# Fitting a minibinder to a charged helical surface

How do you bury exposed hydrophobic side chains without stranding the charges beside them? This site on a reverse transcriptase-like protein from Thermotogales mixes methionine and aromatic rings with carboxylates and lysines. Covering it displaces water, so any polar group that gets buried needs a new partner.

Target sequence: MEDISGYKICDVYTDGSFRDGIVGSGVVIKCSEVIEEFAFSIKSEVLSVHRNVSGEIYAVMYAVFYASKKGINKIRIFHDYSGLANWISGEWKTKTELTKLYKAFLEHYMNYVDIEFIQVQAHKGNQLNNLADKLAKKALEGEFHAPYFEDFLTQLEMFK

Starting binder, 64 residues in a three-helix design: QNLEKALTEEDKALIEEYFEKSRNGEKISRDLARRVRKAARRIRREGKTEALKEYIKKNFGPIQ

Co-folded model of the target and the binder:
């Protein structure tokens, strides 16, 4: 069974969760008929400021990082929080350490992966959006699947 | 360019080793990851965050 390596265009669905200082992230990447699912969590008192939005920010950063690792040329990120796009376009100023990290990290990876943000209307999420939400919540319960996670965390530290 | 001089040669060599392995898809050992993260934190504490970011952009970003 083939993985997502080398696909030209993939669709990405992300969501975040938060509970008791733990930020959960869920990621679904679909390339044609191949689907990969990811769940991870990060413990950080600083991330509590953004709560579940922090989880979605981390989910997007991981998705971009992973897509780059797999040689994917373009990803379309389906989201319902316009801040994810607006912080990158400059329509919103990055005012927190997390949003500054997000912008720096994405600007770096935009050299390797073409990124399109597609806003989904609030009540019209599809099954993959729902799956990402479920993964983010399961991450708070200890579910973990995130290849190259140590590398991801190390790269995040260099962009802080 | 003056920002790049703010980083020690030891720090540059460590960061280069890390990015080369990361780009090649090699497994990053816990020791290497810890050393890189520790260096990044120290550089940030020293107020050299812009130097680090510019170094990464210049040396590990797009072709100029």
């Amino acid at each position: 069974m083939e993985d997502i390596s080398g696909y030209k265009i993939c669709d990405v669905y992300t969501d975040g969760s938060f509970r008791d200082g733990i930020v959960g992230s869920g990621v679904v990447i679909k390339c044609s008929e191949v689907i990969e699912e990811f769940a991870f969590s990060i413990k950080s008192e600083v991330l509590s400021v953004h709560r579940n939005v922090s989880g979605e920010i981390y989910a997007v950063m991981y998705a971009v990082f992973y897509a780059s690792k797999k040689g994917i040329n373009k990803i379309r990120i389906f989201h319902d929080y316009s801040g994810l796009a607006n912080w990158i376009s400059g329509e919103w100023k990055t005012k927190t350490e997390l949003t500054k990290l997000y912008k720096a990290f994405l600007e770096h990876y935009m050299n390797y992966v073409d990124i399109e943000f597609i806003q989904v209307q609030a009540h019209k999420g599809n099954q993959l959006n729902n799956l990402a939400d479920k993964l983010a919540k399961k991450a708070l319960e200890g579910e973990f699947h995130a290849p190259y996670f140590e590398d991801f965390l190390t790269q995040l530290e260099m962009f802080k | 360019q003056n920002l790049e001089k703010a980083l020690t040669e030891e720090d540059k060599a460590l960061i280069e080793e890390y990015f080369e392995k990361s780009r090649n898809g090699e497994k990053i050992s816990r020791d290497l990851a810890r050393r890189v993260r520790k260096a990044a934190r120290r550089i940030r504490r020293e107020g050299k965050t812009e130097a680090l970011k510019e170094y990464i952009k210049k040396n590990f970003g797009p072709i100029q």

All structures and binding effects here are computed, not measured. Each mutant is compared with the parent, meaning the best design so far. Mutated positions always belong to the binder.

## S to R at position 22, R to W at 37, R to K at 41

In the first helix, S22 hydrogen-bonds to target K69, D151 and Q155. In the second, R37 forms a salt bridge with target E150, hydrogen-bonds to T154 and packs against E157, while R41 pairs with E157.

This mutant ranks far lower and is dropped. It has no reliable pose to inspect, and the three mutations cannot be judged separately.

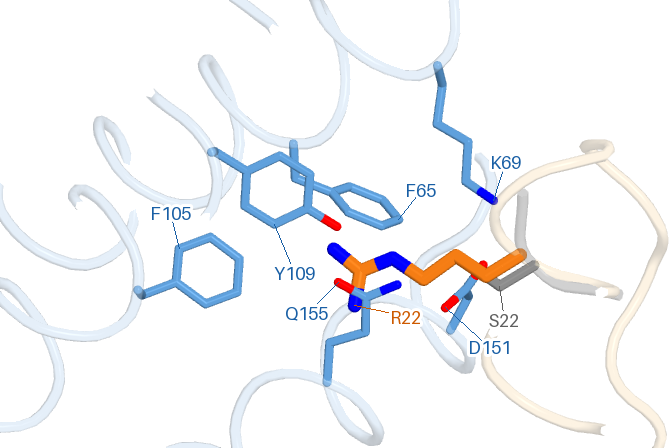
S to R at position 22, overlaid on the parent's pose near target K69, D151 and Q155, with the old side chain gray, the new one orange and target residues blue. Dashes in these pictures mark polar contacts in a single prediction; the discussion ignores those that don't recur across predictions.

## S to Y at position 22, R to L at 41, G to Y at 61

These mutations replace the polar S22, the R41 that pairs with target E157, and a loop glycine that only grazes target Y112.

Predicted binding is far weaker, so the parent stays. The binder cannot be placed with confidence. Added bulk or the missing charge might be responsible.

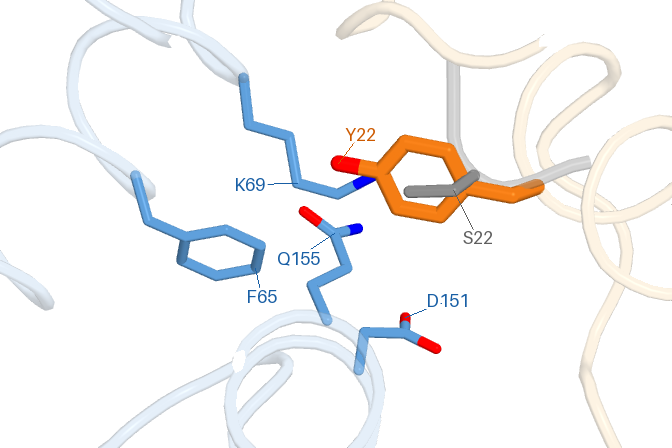
S to Y at position 22, with target F65, K69, D151 and Q155.

## P to K at position 62

P62 lies in the binder's tail, against target N111.

The mutant ranks higher and becomes the parent. K62 makes no lasting contact here, but binder Y18 and R37 gain hydrogen bonds to the target backbone at Q155 and E150, respectively, while some packing on M158 and E157 disappears. Removing proline's constraint may let the binder settle differently.

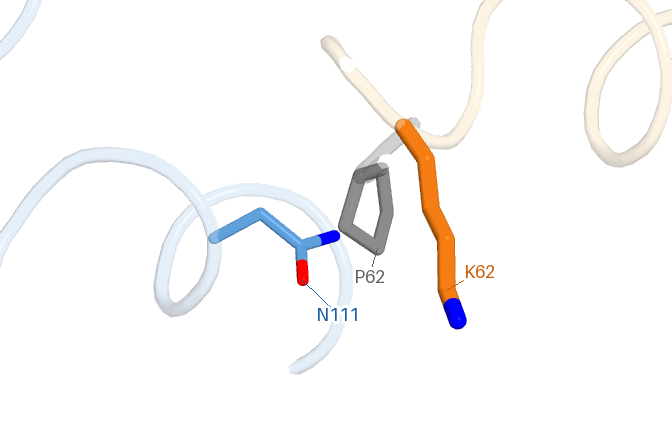
P to K at position 62, beside target N111.

## G to D at position 25

This loop glycine just brushes target K69 and Y148.

Predicted affinity falls, and G25 is kept. Aspartate remains at the same fringe, so the contacts do not explain the loss.

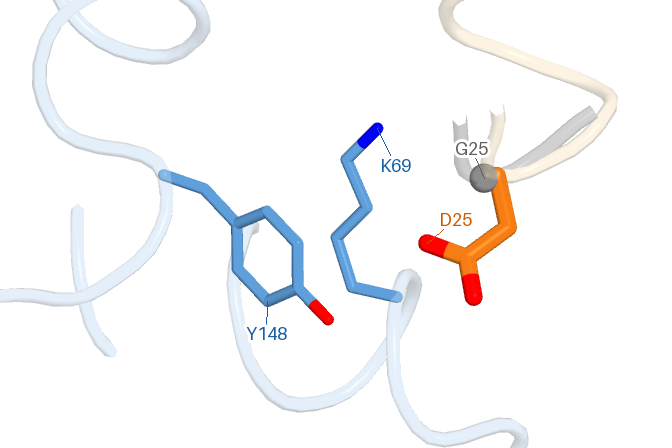
G to D at position 25, near target K69 and Y148.

## A to R at position 33, R to V at 37, K to N at 57

A33 hardly reaches target E150 and T154, whereas R37 bonds to both. K57, in the third helix, has no stable partner.

The mutant ranks about level with the parent and is not adopted. R33 takes over the salt bridge to E150, V37 packs against T154 and E157, and N57 hydrogen-bonds to target H108. The new polar contacts may offset those lost with R37.

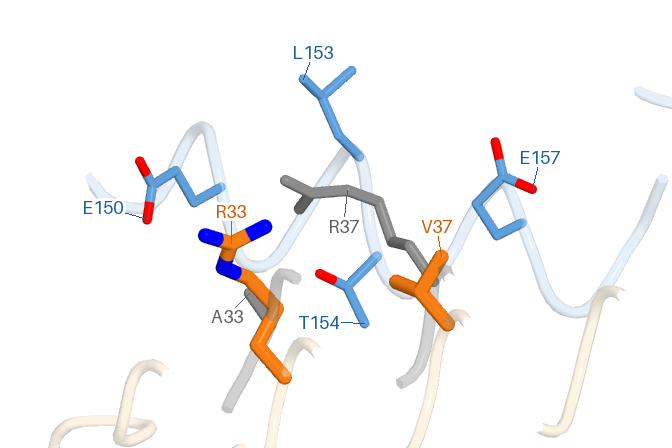
R to V at position 37 and A to R at 33, with target E150, L153, T154 and E157.

## R to M at position 37

Here R37 alone is replaced, with its salt bridge to target E150 and hydrogen bond to T154.

This one underperforms in silico, so arginine stays. M37 lies against target L153, T154 and E157 but makes neither polar contact. A long hydrophobic chain apparently cannot substitute for the guanidinium group on this acidic face.

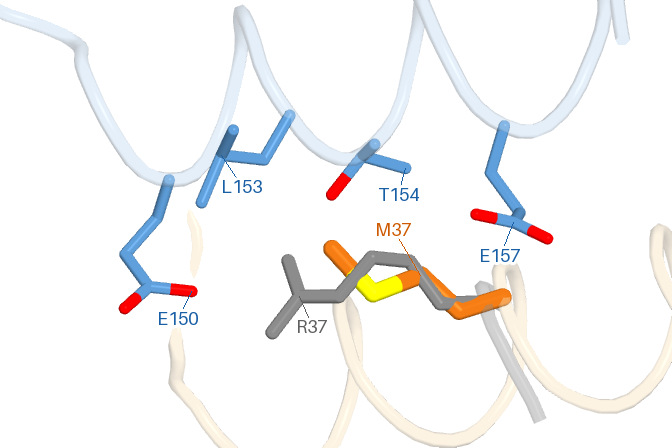
R to M at position 37, with target E150, L153, T154 and E157.

## L to M at position 52

L52, in the third helix, makes only glancing contact with target M158.

The mutant is inferior by the score and is set aside, even though M52 does pack against M158. The cause is unclear, although methionine's flexibility may cost more than the contact returns.

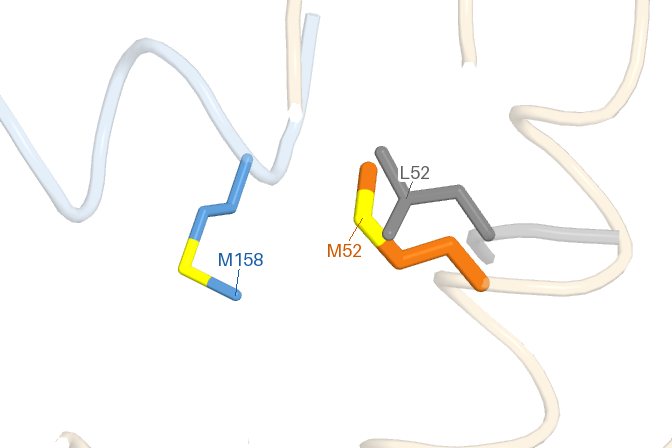
L to M at position 52, beside target M158.

## Y to R at position 18

Y18, in the first helix, hydrogen-bonds to target D151 and Q155 and rests against both, as well as T154.

Predicted affinity falls sharply, leaving the parent unchanged. No trustworthy pose emerges. This single mutation suggests that a positive charge near D151 cannot replace tyrosine's flat ring and hydroxyl.

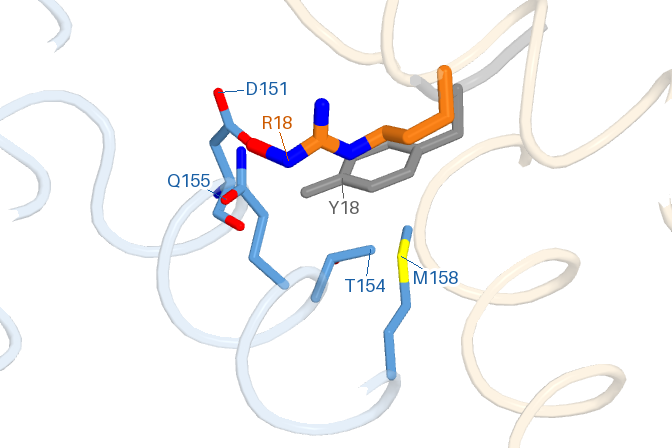
Y to R at position 18, with target D151, T154, Q155 and M158.

## S to F at position 22, A to R at 33, K to N at 57

S22 still bonds to target K69, D151 and Q155, A33 sits just short of E150 and T154, and K57 is unpartnered.

Predicted binding is stronger, and all three mutations carry forward. F22 packs against target F65, K69 and D151, retaining the backbone hydrogen bond to K69. R33 lies against E150 and forms a salt bridge with D151, and N57 bonds to H108. Plausibly, the ring covers nonpolar surface while arginine satisfies the carboxylate that serine leaves behind, but the credit belongs to the set.

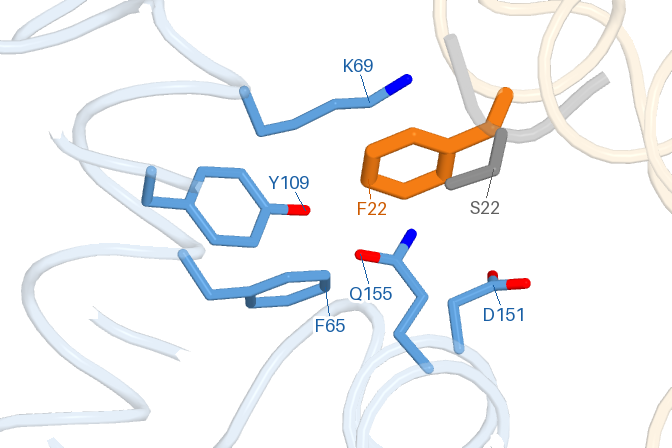
S to F at position 22, with target F65, K69, Y109, D151 and Q155.

## R to A at position 33

This reversion removes the side chain that packs on target E150 and pairs with D151.

The mutant ranks far lower, so R33 remains. Alanine scarcely reaches the target, and binder Y18 also loses its packing on D151. Arginine therefore matters greatly in this parent, probably because the partly covered D151 needs a countercharge.

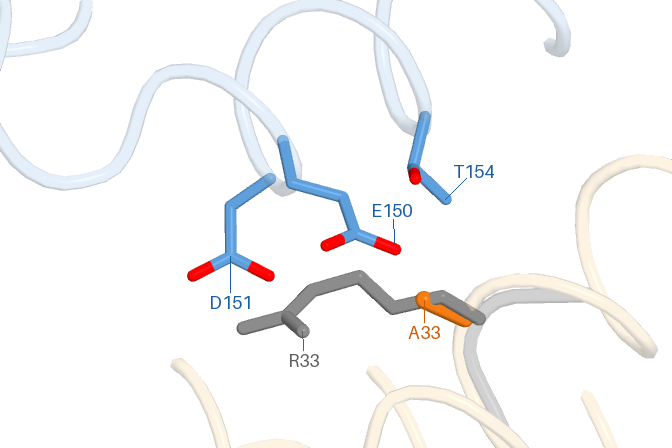
R to A at position 33, with target E150, D151 and T154.

## F to S at position 22, K to H at 53, N to K at 57

F22 covers target F65, K69 and D151. K53 rests against target A104 and F159, and N57 bonds to H108.

Predicted binding is weaker, and the mutant is discarded. S22 retains only a hydrogen bond to K69, K57 loses H108, and H53 packs on F159 and bonds to its backbone. The losses seem to outweigh that added bond.

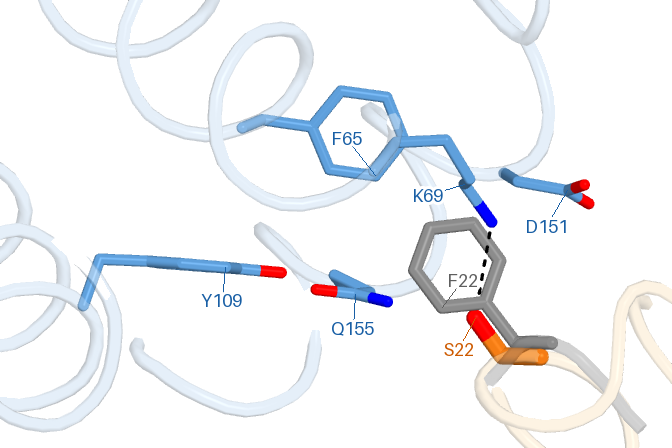
F to S at position 22, with target F65, K69, Y109, D151 and Q155.

## K to H at position 53

Now only K53 changes, from its place against target A104 and F159.

The mutant outperforms the parent in silico and replaces it. H53 keeps the packing on F159 and hydrogen-bonds to the backbone of M158 and F159. A compact polar ring seems well suited to this helix end, where backbone groups are exposed. The previous loss thus probably comes from one or both reversions at 22 and 57.

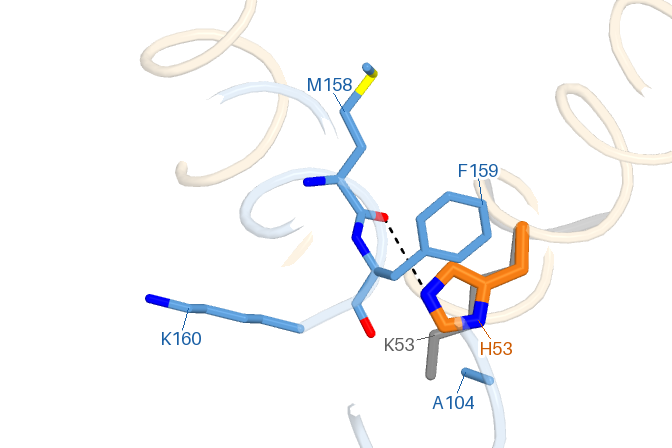
K to H at position 53, with target A104, M158, F159 and K160.

## G to D at position 25, in the H53 parent

G25 now skims only target K69.

Predicted affinity is essentially unchanged, and glycine is retained. D25 does form a salt bridge with K69 this time. That may offset whatever aspartate cost earlier, though exposed ion pairs often contribute little.

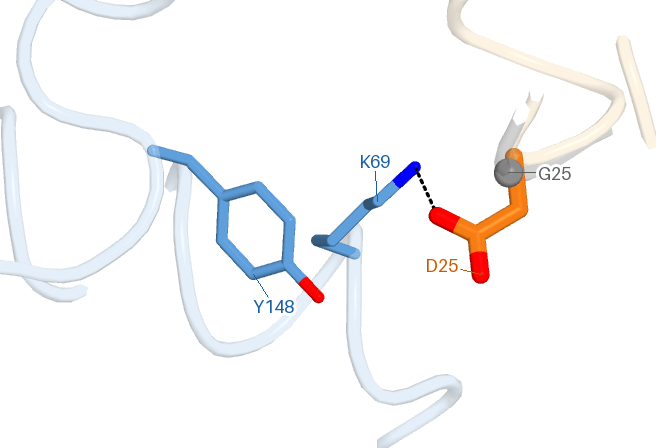
G to D at position 25, with target K69 and Y148.

## F to Y at position 22, I to L at 28, R to K at 44

F22 lies against target F65, K69 and D151, and loop residue I28 is at the edge of D151. R44 binds both the side chain and backbone of target E157 and packs on K160.

This mutant ranks lower and is not kept. Y22 preserves the ring contacts and adds Q155, while L28 stays peripheral. K44 gives up E157 for a salt bridge with target E97. That exchange is a plausible cause, but the extra hydroxyl or the loop mutation could also contribute.

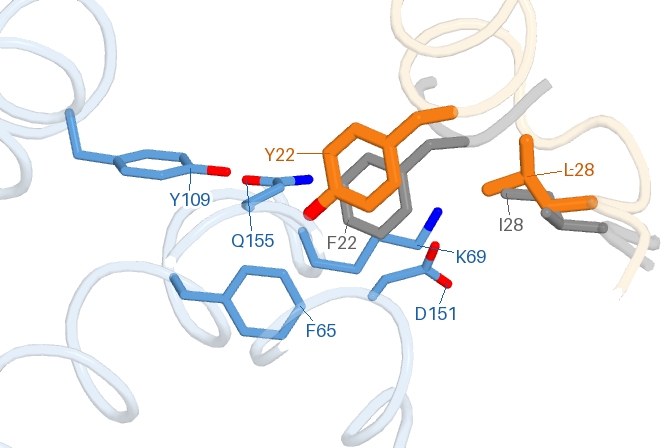
F to Y at position 22 and I to L at 28, with target F65, K69, Y109, D151 and Q155.

## R to F at position 37, R to F at 44, T to E at 49

R37 hydrogen-bonds to target T154, R44 holds E157, and T49 only approaches K160.

Predicted binding is much weaker, and the parent stands. The pose is too uncertain to interpret. Removing two positive charges and adding a negative one probably suits this acidic helix poorly.

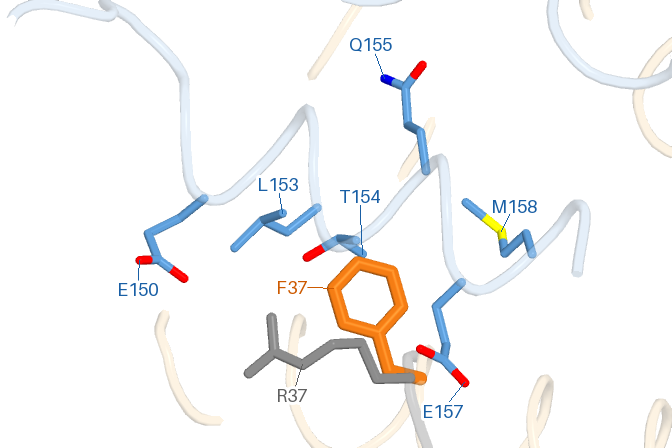
R to F at position 37, overlaid on the parent's pose near target E150, T154 and E157.

## K to E at position 38

K38 sits in the second helix without a consistent target contact.

The two designs rank about the same, so lysine stays. E38 finds no partner either, suggesting that charge matters little at this position.

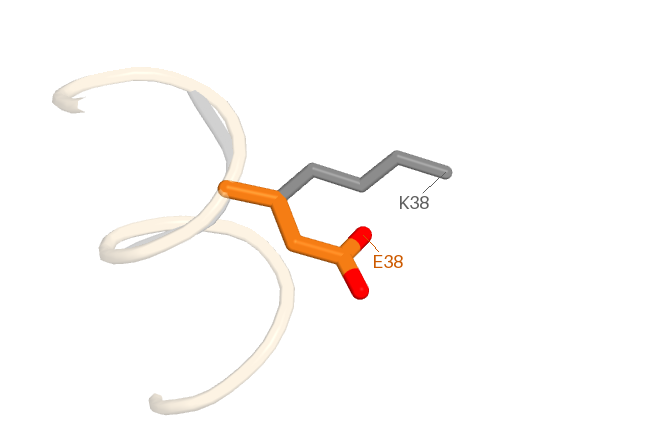
K to E at position 38, with no target residue close enough to draw.

## What this target wants from a binder

The best design is the H53 parent: QNLEKALTEEDKALIEEYFEKFRNGEKISRDLRRRVRKAARRIRREGKTEALHEYINKNFGKIQ

It carries S to F at position 22, A to R at 33, K to H at 53, N in place of K at 57, and P to K at 62. It ranks far higher than the start, with a confidently predicted interface.

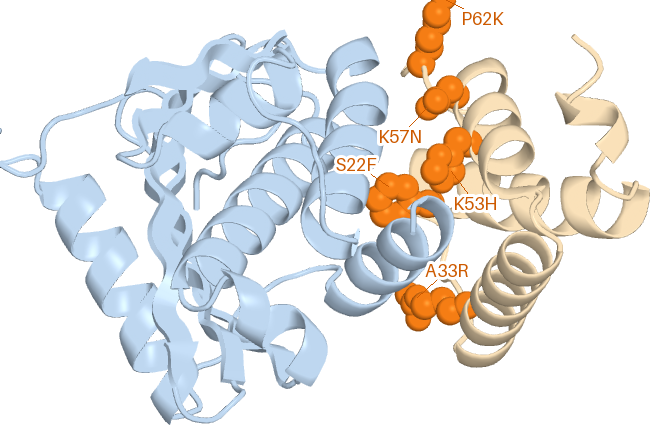
The final complex, with the target pale blue, the binder pale orange and the mutated side chains as orange spheres.

The predictions favor aromatic rings on the binder's first helix: tyrosine at 18, bonding to target D151 and Q155, and phenylalanine at 22 against F65 and K69, accompanied by arginine at 33. Along the target's acidic helix they favor arginines, with binder R33 at D151, R37 at T154, and R41 and R44 at E157. Single mutations support Y18, R33 and R37, while the evidence for F22, R41 and R44 comes from combinations.

In the model, nonpolar binder residues F19, V36, A40, L52 and I56 surround target M158. At the edges, the predictions favor histidine at 53 against F159, asparagine at 57 beside H108, and lysine over proline at 62, in a tail that ends up against Y112.

They argue against replacing Y18 with arginine, trimming R33, or trading the contacting arginines for hydrophobic residues without another partner for the target's polar groups. An added contact alone does not ensure stronger predicted binding, as M52 and D25 show.